The target is the putative transcriptional regulatory protein pdtaR of Novipirellula aureliae, possibly a single domain of it: MLPTTCSLRILIADDEQDIREYFERLLPRLGHHLIGQAADGVELLELVERDPPDLIITDVMMPRLDGIQAVEKIAKQYSVPIIMISSLDRPSALPNQFIIDYLVKPFGAAELDAAIKRSASPPHRE

The starting binder is a nanobody, numbered sequentially along its chain: QVQLVESGGGLVQPGRSLRLSCAASGYTVSGQPMAWYRQAPGKQRELVASIYALGKTEYADSVKGRFTISRDNGKNTVYLQMNSLKPEDTAVYYCNVFIDDYWGQGTQVTVSS

Backbone model:
Amino acid sequence: MLPTTCSLRILIADDEQDIREYFERLLPRLGHHLIGQAADGVELLELVERDPPDLIITDVMMPRLDGIQAVEKIAKQYSVPIIMISSLDRPSALPNQFIIDYLVKPFGAAELDAAIKRSASPPHRE
Amino acid sequence: QVQLVESGGGLVQPGRSLRLSCAASGYTVSGQPMAWYRQAPGKQRELVASIYALGKTEYADSVKGRFTISRDNGKNTVYLQMNSLKPEDTAVYYCNVFIDDYWGQGTQVTVSS
């Protein structure tokens, strides 16, 4: 019998301080551990290399290195699921196999919790 | 005990304005990520506006440019200014505290010609 939900070690990336603060407060309430925050894709790459997470939640639009570019680099060395967040509508096709969900801003705690649960509970019932 | 009490709803004609209020007691709204949701009959509850700790606001596409979320810390109240109302804005409107997941009982807004 496998648990359907577990506490995850999560990294976030978003260039807006208000959004990083929101995650910092919300993720522990959802039962997870925020292990680092990045303001851009370069910082995200550095954090992943230093302490690989169970899950990455990243904005699409960030300075220096955007979220898509960062994910492409991470995917070369790590098999970490990724949730993208953005003010833009969900694209018809997600550009990377590790991007398992896409949340359109604004989103509430229930939508975030559901997306995280999908990343942590792969289908086992076959 | 935390209470969130929405008020300011009513019946209005299309094109008119309303201001909703969410008065909080037992909870300080200053510095809190908060939101307005709405639920139309037979529809899922949807997020329409949010305000974050440092004042960033976000809006659903359907209300951008017409609705404004704001906060008055002195009155411990969050507002939703709704301009240029349309029949599709008809719903029960709820305020919500994102982090602690507190909800009010809602206020009805009906936009009808």

The site centres on a target helix running through Asp18, Ile19, Tyr22, Arg25 and Arg29, flanked by Glu16 and a loop bearing Lys105, Pro106 and Phe107. The binder's CDR2 covers the acidic end around Asp18, CDR1 and CDR3 meet Tyr22 and the arginines, and framework Leu47 rests against the loop. All structures and binding outcomes here are computed, and none is measured.

The first variant, L54R with Y59I, is predicted to bind far more tightly than the start. In CDR2, Arg54 keeps the leucine's packing on target Gln17 and Asp18 and its backbone hydrogen bond to Asp18, while adding salt bridges to Asp18 and Glu21. Binder Ile59, like the tyrosine, only grazes target Pro106. Binder Ala53 loses its hydrogen bond to Asp18, and Lys56 its contact with Ile19. Charge pairing is the likely benefit, though the substitutions are not separated. Both are kept, making this the incumbent.

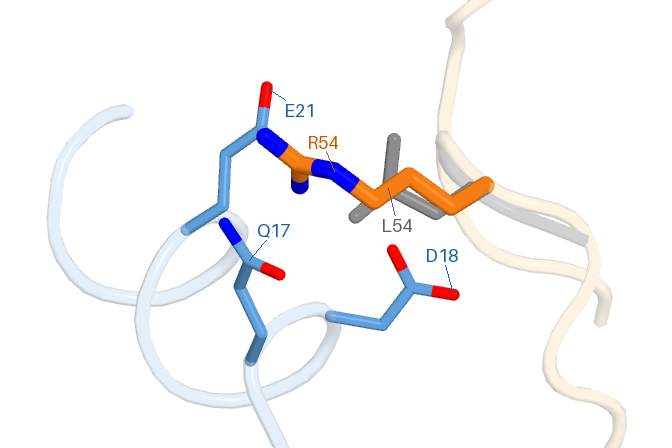
L54R beside target Gln17, Asp18 and Glu21, with the old side chain gray, the new one orange and target residues blue. These views use one predicted model apiece and draw its polar contacts as dashes; only those that persist from model to model count as bonds in the text.

P33I with D100A has a strongly unfavorable predicted effect on binding, and no reliable pose emerges. In the incumbent, CDR1 Pro33 lies against target Tyr22 and CDR3 Asp100 pairs with target Arg29. Alanine cannot make that salt bridge, but either substitution could be responsible.

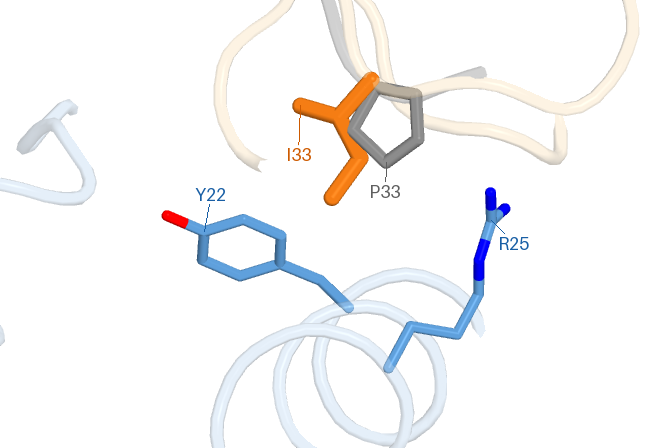
P33I, overlaid on the earlier pose, with target Tyr22 and Arg25.

For S50D with F98Y, the predicted binding is much weaker, with no dependable placement. Binder Ser50 only brushes target Pro106, while Phe98 in CDR3 packs against target Tyr22 and Gly108. Both substitutions bring more polar groups toward largely nonpolar surface, where shedding water may be costly.

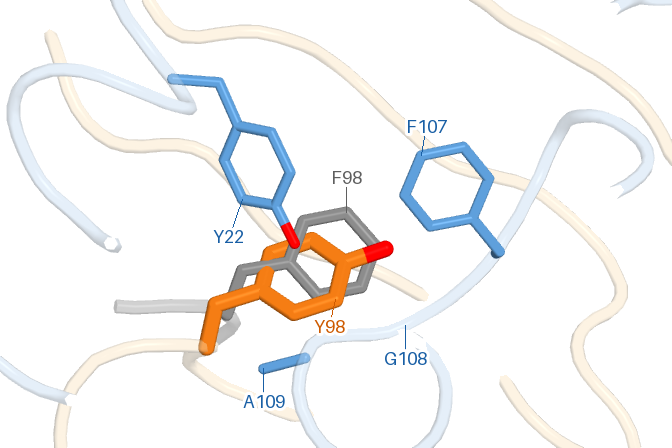
F98Y, overlaid on the earlier pose, with target Tyr22, Phe107, Gly108 and Ala109.

V29I with E58N sends predicted binding sharply downward and leaves the pose uncertain. Binder Val29 has no consistent target contact, so any effect there may act through the shape of CDR1. Glu58 in CDR2 lies along target Lys105 and Pro106, which the shorter asparagine may cover less well.

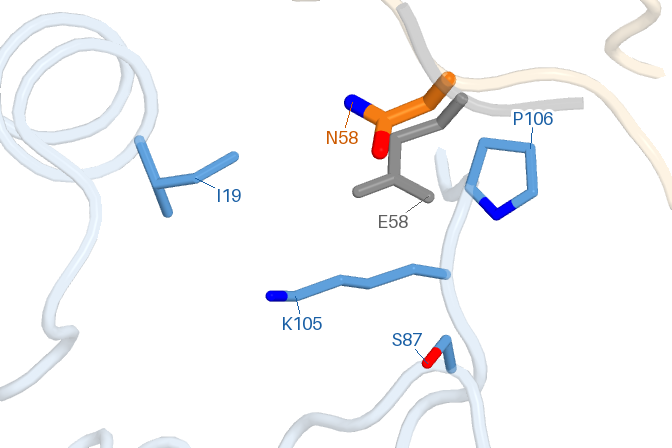
E58N with target Ile19, Ser87, Lys105 and Pro106.

As far as modelled binding goes, G55A with D100P is very detrimental, and the complex is unresolved. Binder Gly55 hydrogen-bonds to target Asp18 through its backbone, which alanine could in principle still do. Proline removes the charge that pairs with target Arg29 and constrains CDR3, making it a plausible but unproven culprit.

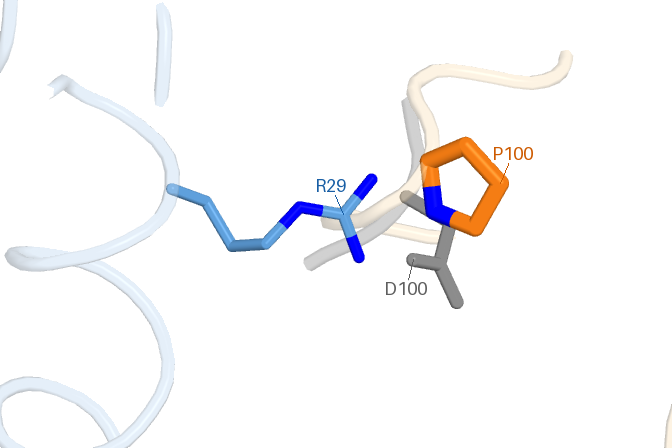
D100P, overlaid on the earlier pose, with target Arg29.

E58G with I99V is predicted to be far looser than the incumbent. Binder Gly58 gives up the packing on target Lys105 and scarcely reaches Pro106. Val99 in CDR3 touches target Arg25 and Arg29 but loses the isoleucine's contacts with Tyr22 and Leu26. Binder Lys56 regains Ile19, while Arg54 loses its salt bridge to Asp18. Trimming both side chains seems to leave too little surface covered.

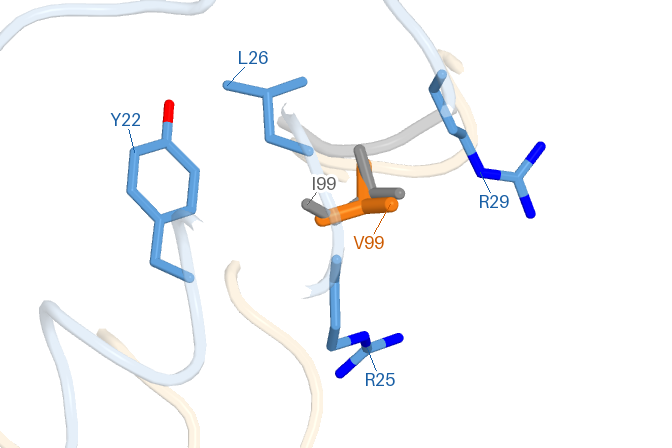
I99V with target Tyr22, Arg25, Leu26 and Arg29.

The computed effect of R54E with D100E is heavily unfavorable, with no trustworthy pose. Binder Glu54 would face target Asp18 and Glu21 with the same charge, whereas Glu100 keeps the charge suited to target Arg29 and only lengthens the side chain. Chemistry points to the reversal as the larger problem.

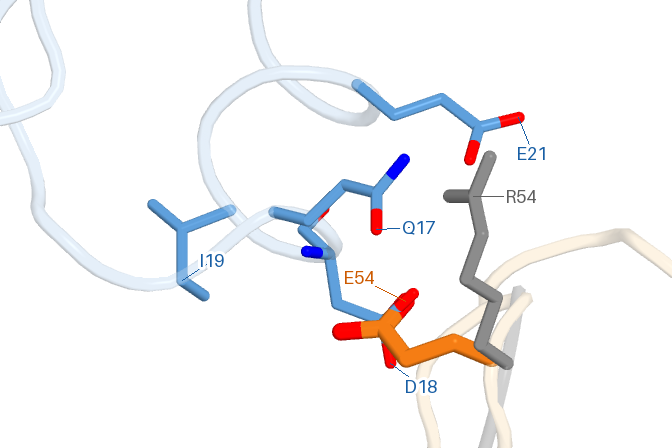
R54E, overlaid on the earlier pose, with target Gln17, Asp18, Ile19 and Glu21.

For K56L alone, the prediction is improved binding. This CDR2 position gives up its salt bridge to target Glu16, but leucine still packs on Glu16 and Asp18, keeps the backbone hydrogen bond to Asp18 and adds contact with Ile19. Covering that hydrophobic side chain is apparently worth more than the ion pair. The variant becomes the incumbent.

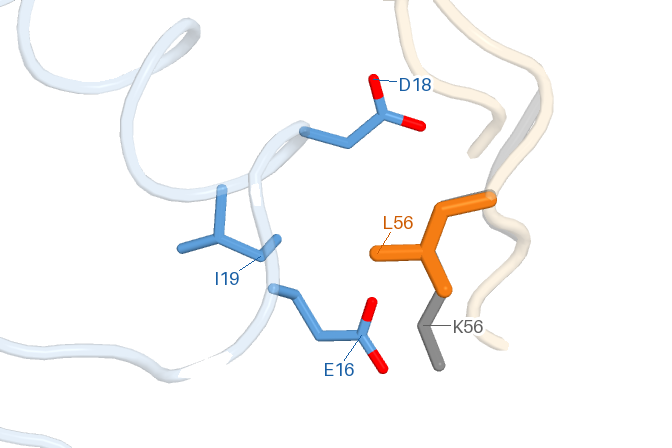
K56L with target Glu16, Asp18 and Ile19.

With R54E by itself, predicted binding falls steeply. Where the arginine packed and formed salt bridges with target Asp18 and Glu21, the glutamate holds no stable contact. Repulsion from the acidic patch is the natural reading, and it could account for the earlier result with D100E.

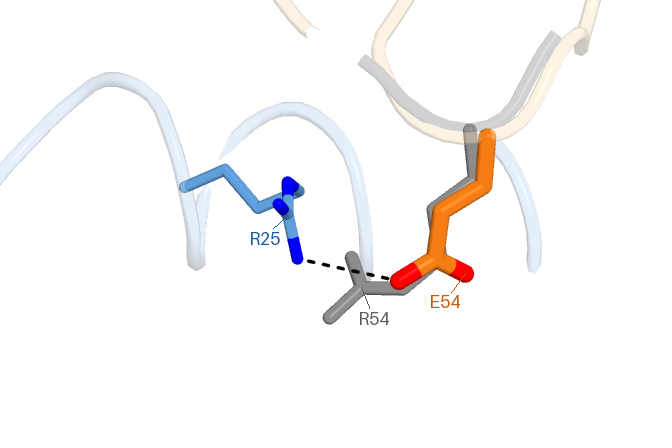
R54E, with the old binder overlaid on the new pose, and target Arg25.

G31W with F98E is expected to be highly detrimental to binding, and gives no convincing pose. Gly31 in CDR1 offers a backbone hydrogen bond to target Arg25, and tryptophan adds considerable bulk there. Binder Glu98 puts a charge where a ring met target Tyr22 and Gly108. Their effects cannot be told apart.

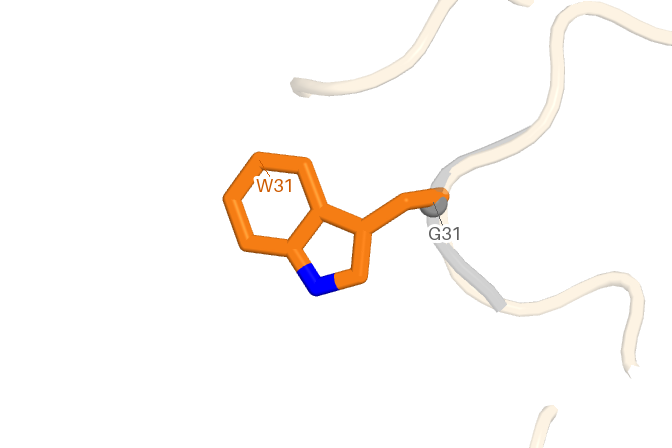
G31W, overlaid on the earlier pose, with no target residue near enough to draw.

In predicted binding, G31D with G55T is about indistinguishable from the incumbent, which stays. Binder Asp31 keeps the backbone hydrogen bond to target Arg25 without gaining a salt bridge, and Thr55 keeps the one to Asp18. Neither position seems to require glycine, which shifts suspicion for the earlier G55A variant toward D100P.

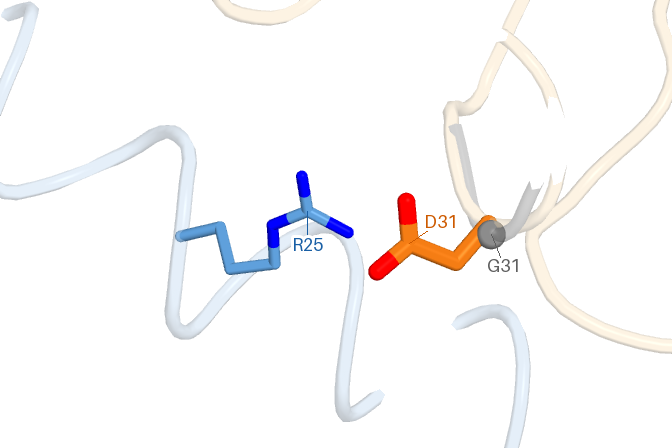
G31D with target Arg25.

Y52V with F98W proves strongly unfavorable in the prediction, with no settled binding mode. Tyr52 in CDR2 spans target Asp18, Ile19 and Tyr22. Valine is probably too short for that, and tryptophan may crowd the space beside target Tyr22 and Gly108.

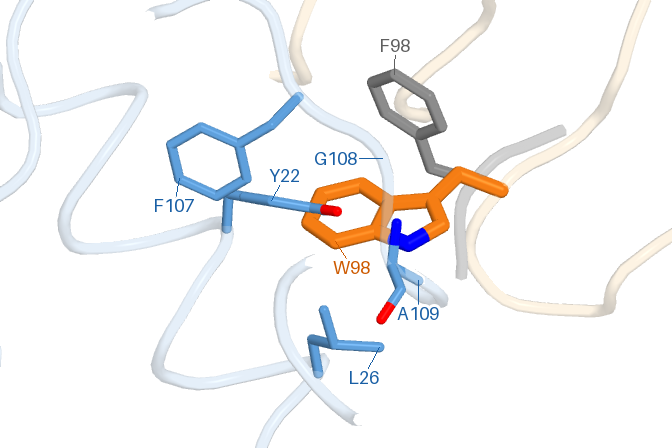
F98W, overlaid on the earlier pose, with target Tyr22, Leu26, Phe107, Gly108 and Ala109.

The call on E58F with F98M is tighter predicted binding. Binder Phe58 retains target Lys105 and Pro106 and also reaches Ile19, while Met98 stays on Tyr22 but lets go of Gly108. Replacing an acid with a hydrophobe beside proline and isoleucine makes sense, as does a flexible nonpolar chain at 98, but neither earns the credit alone. Both pass into the new incumbent.

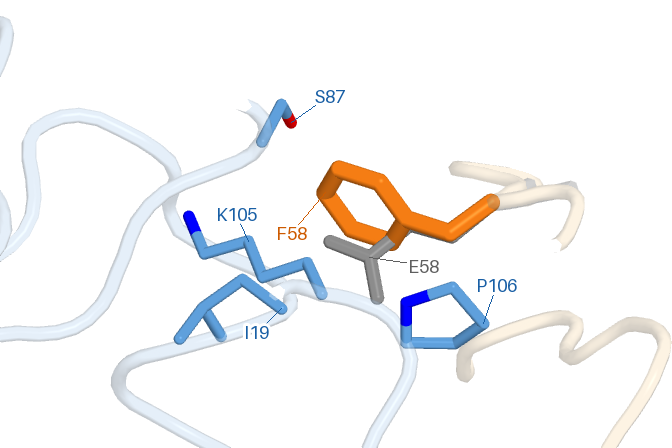
E58F with target Ile19, Ser87, Lys105 and Pro106.

Y52L moves predicted binding downward. The leucine touches the same target residues, Asp18, Ile19 and Tyr22, so the contacts do not explain the loss. Perhaps the broad, flat ring fits this surface more closely.

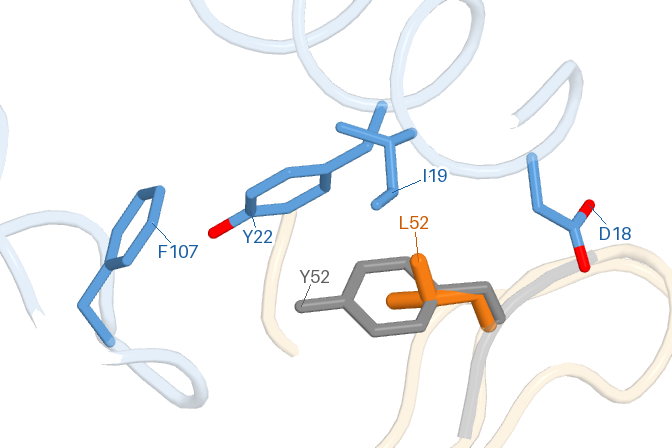
Y52L with target Asp18, Ile19, Tyr22 and Phe107.

In modelled binding, P33V with F58I is about neutral and is not carried forward. Binder Val33 lies on target Tyr22 as proline did, and Ile58 keeps Lys105 and Pro106 but loses Ile19. Elsewhere, binder Ala60 picks up Pro106 and Arg54 drops its salt bridge to Asp18. Tolerance of valine hints that D100A mattered in the earlier P33I variant, though the larger isoleucine is not cleared.

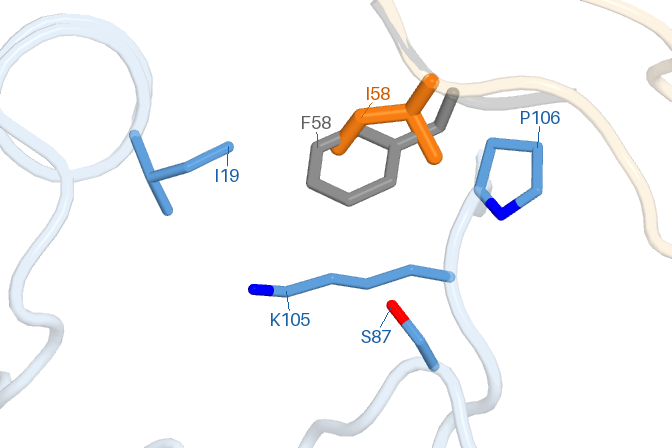
F58I, from the paired variant, with target Ile19, Ser87, Lys105 and Pro106.

F58I alone is expected to bind about as well as the incumbent, which is retained. The contact with target Ile19 goes again, and binder Ile99 gains a backbone hydrogen bond to target Arg29. Position 58 thus seems to need nonpolar bulk against Lys105 and Pro106 more than it needs a ring.

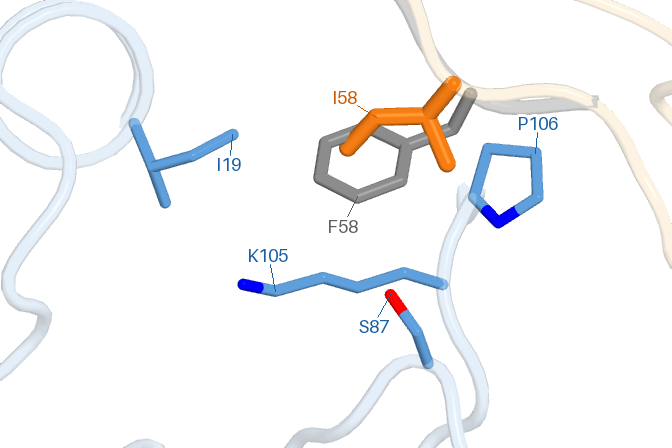
F58I on its own with target Ile19, Ser87, Lys105 and Pro106.

The best design carries L54R, K56L, E58F, Y59I and F98M, has a confidently modelled interface and is predicted to bind far better than the start: QVQLVESGGGLVQPGRSLRLSCAASGYTVSGQPMAWYRQAPGKQRELVASIYARGLTFIADSVKGRFTISRDNGKNTVYLQMNSLKPEDTAVYYCNVMIDDYWGQGTQVTVSS

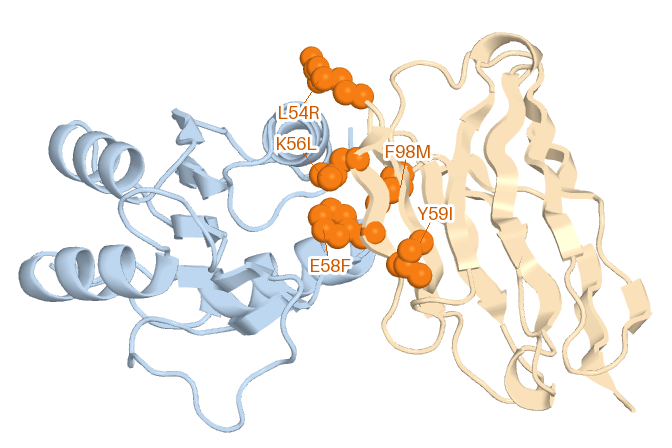
The final complex, with the target pale blue, the binder pale orange and side chains differing from the start as orange spheres.

The predictions favor a binder that pairs charges at the ends of this helix and lays nonpolar side chains between them. In CDR2, that means arginine at 54 facing target Asp18 and Glu21, leucine over lysine at 56, tyrosine over leucine at 52, and phenylalanine or isoleucine at 58 against the Pro106 loop. Binder positions 31 and 55 work through backbone hydrogen bonds and accept aspartate and threonine, while 33 takes proline or valine against target Tyr22. In CDR3, the favored set is methionine or phenylalanine at 98, isoleucine at 99 and aspartate at 100 opposite target Arg29, although these were changed only in paired variants.

The clearest thing to avoid is an acid at binder position 54. With less certainty, the predictions also disfavor small side chains at 52, 58 and 99, polar or oversized ones at 98, and removing the charge at 100. Binder Asp61 still sits near target Asp89, a possible repulsion that remains untested.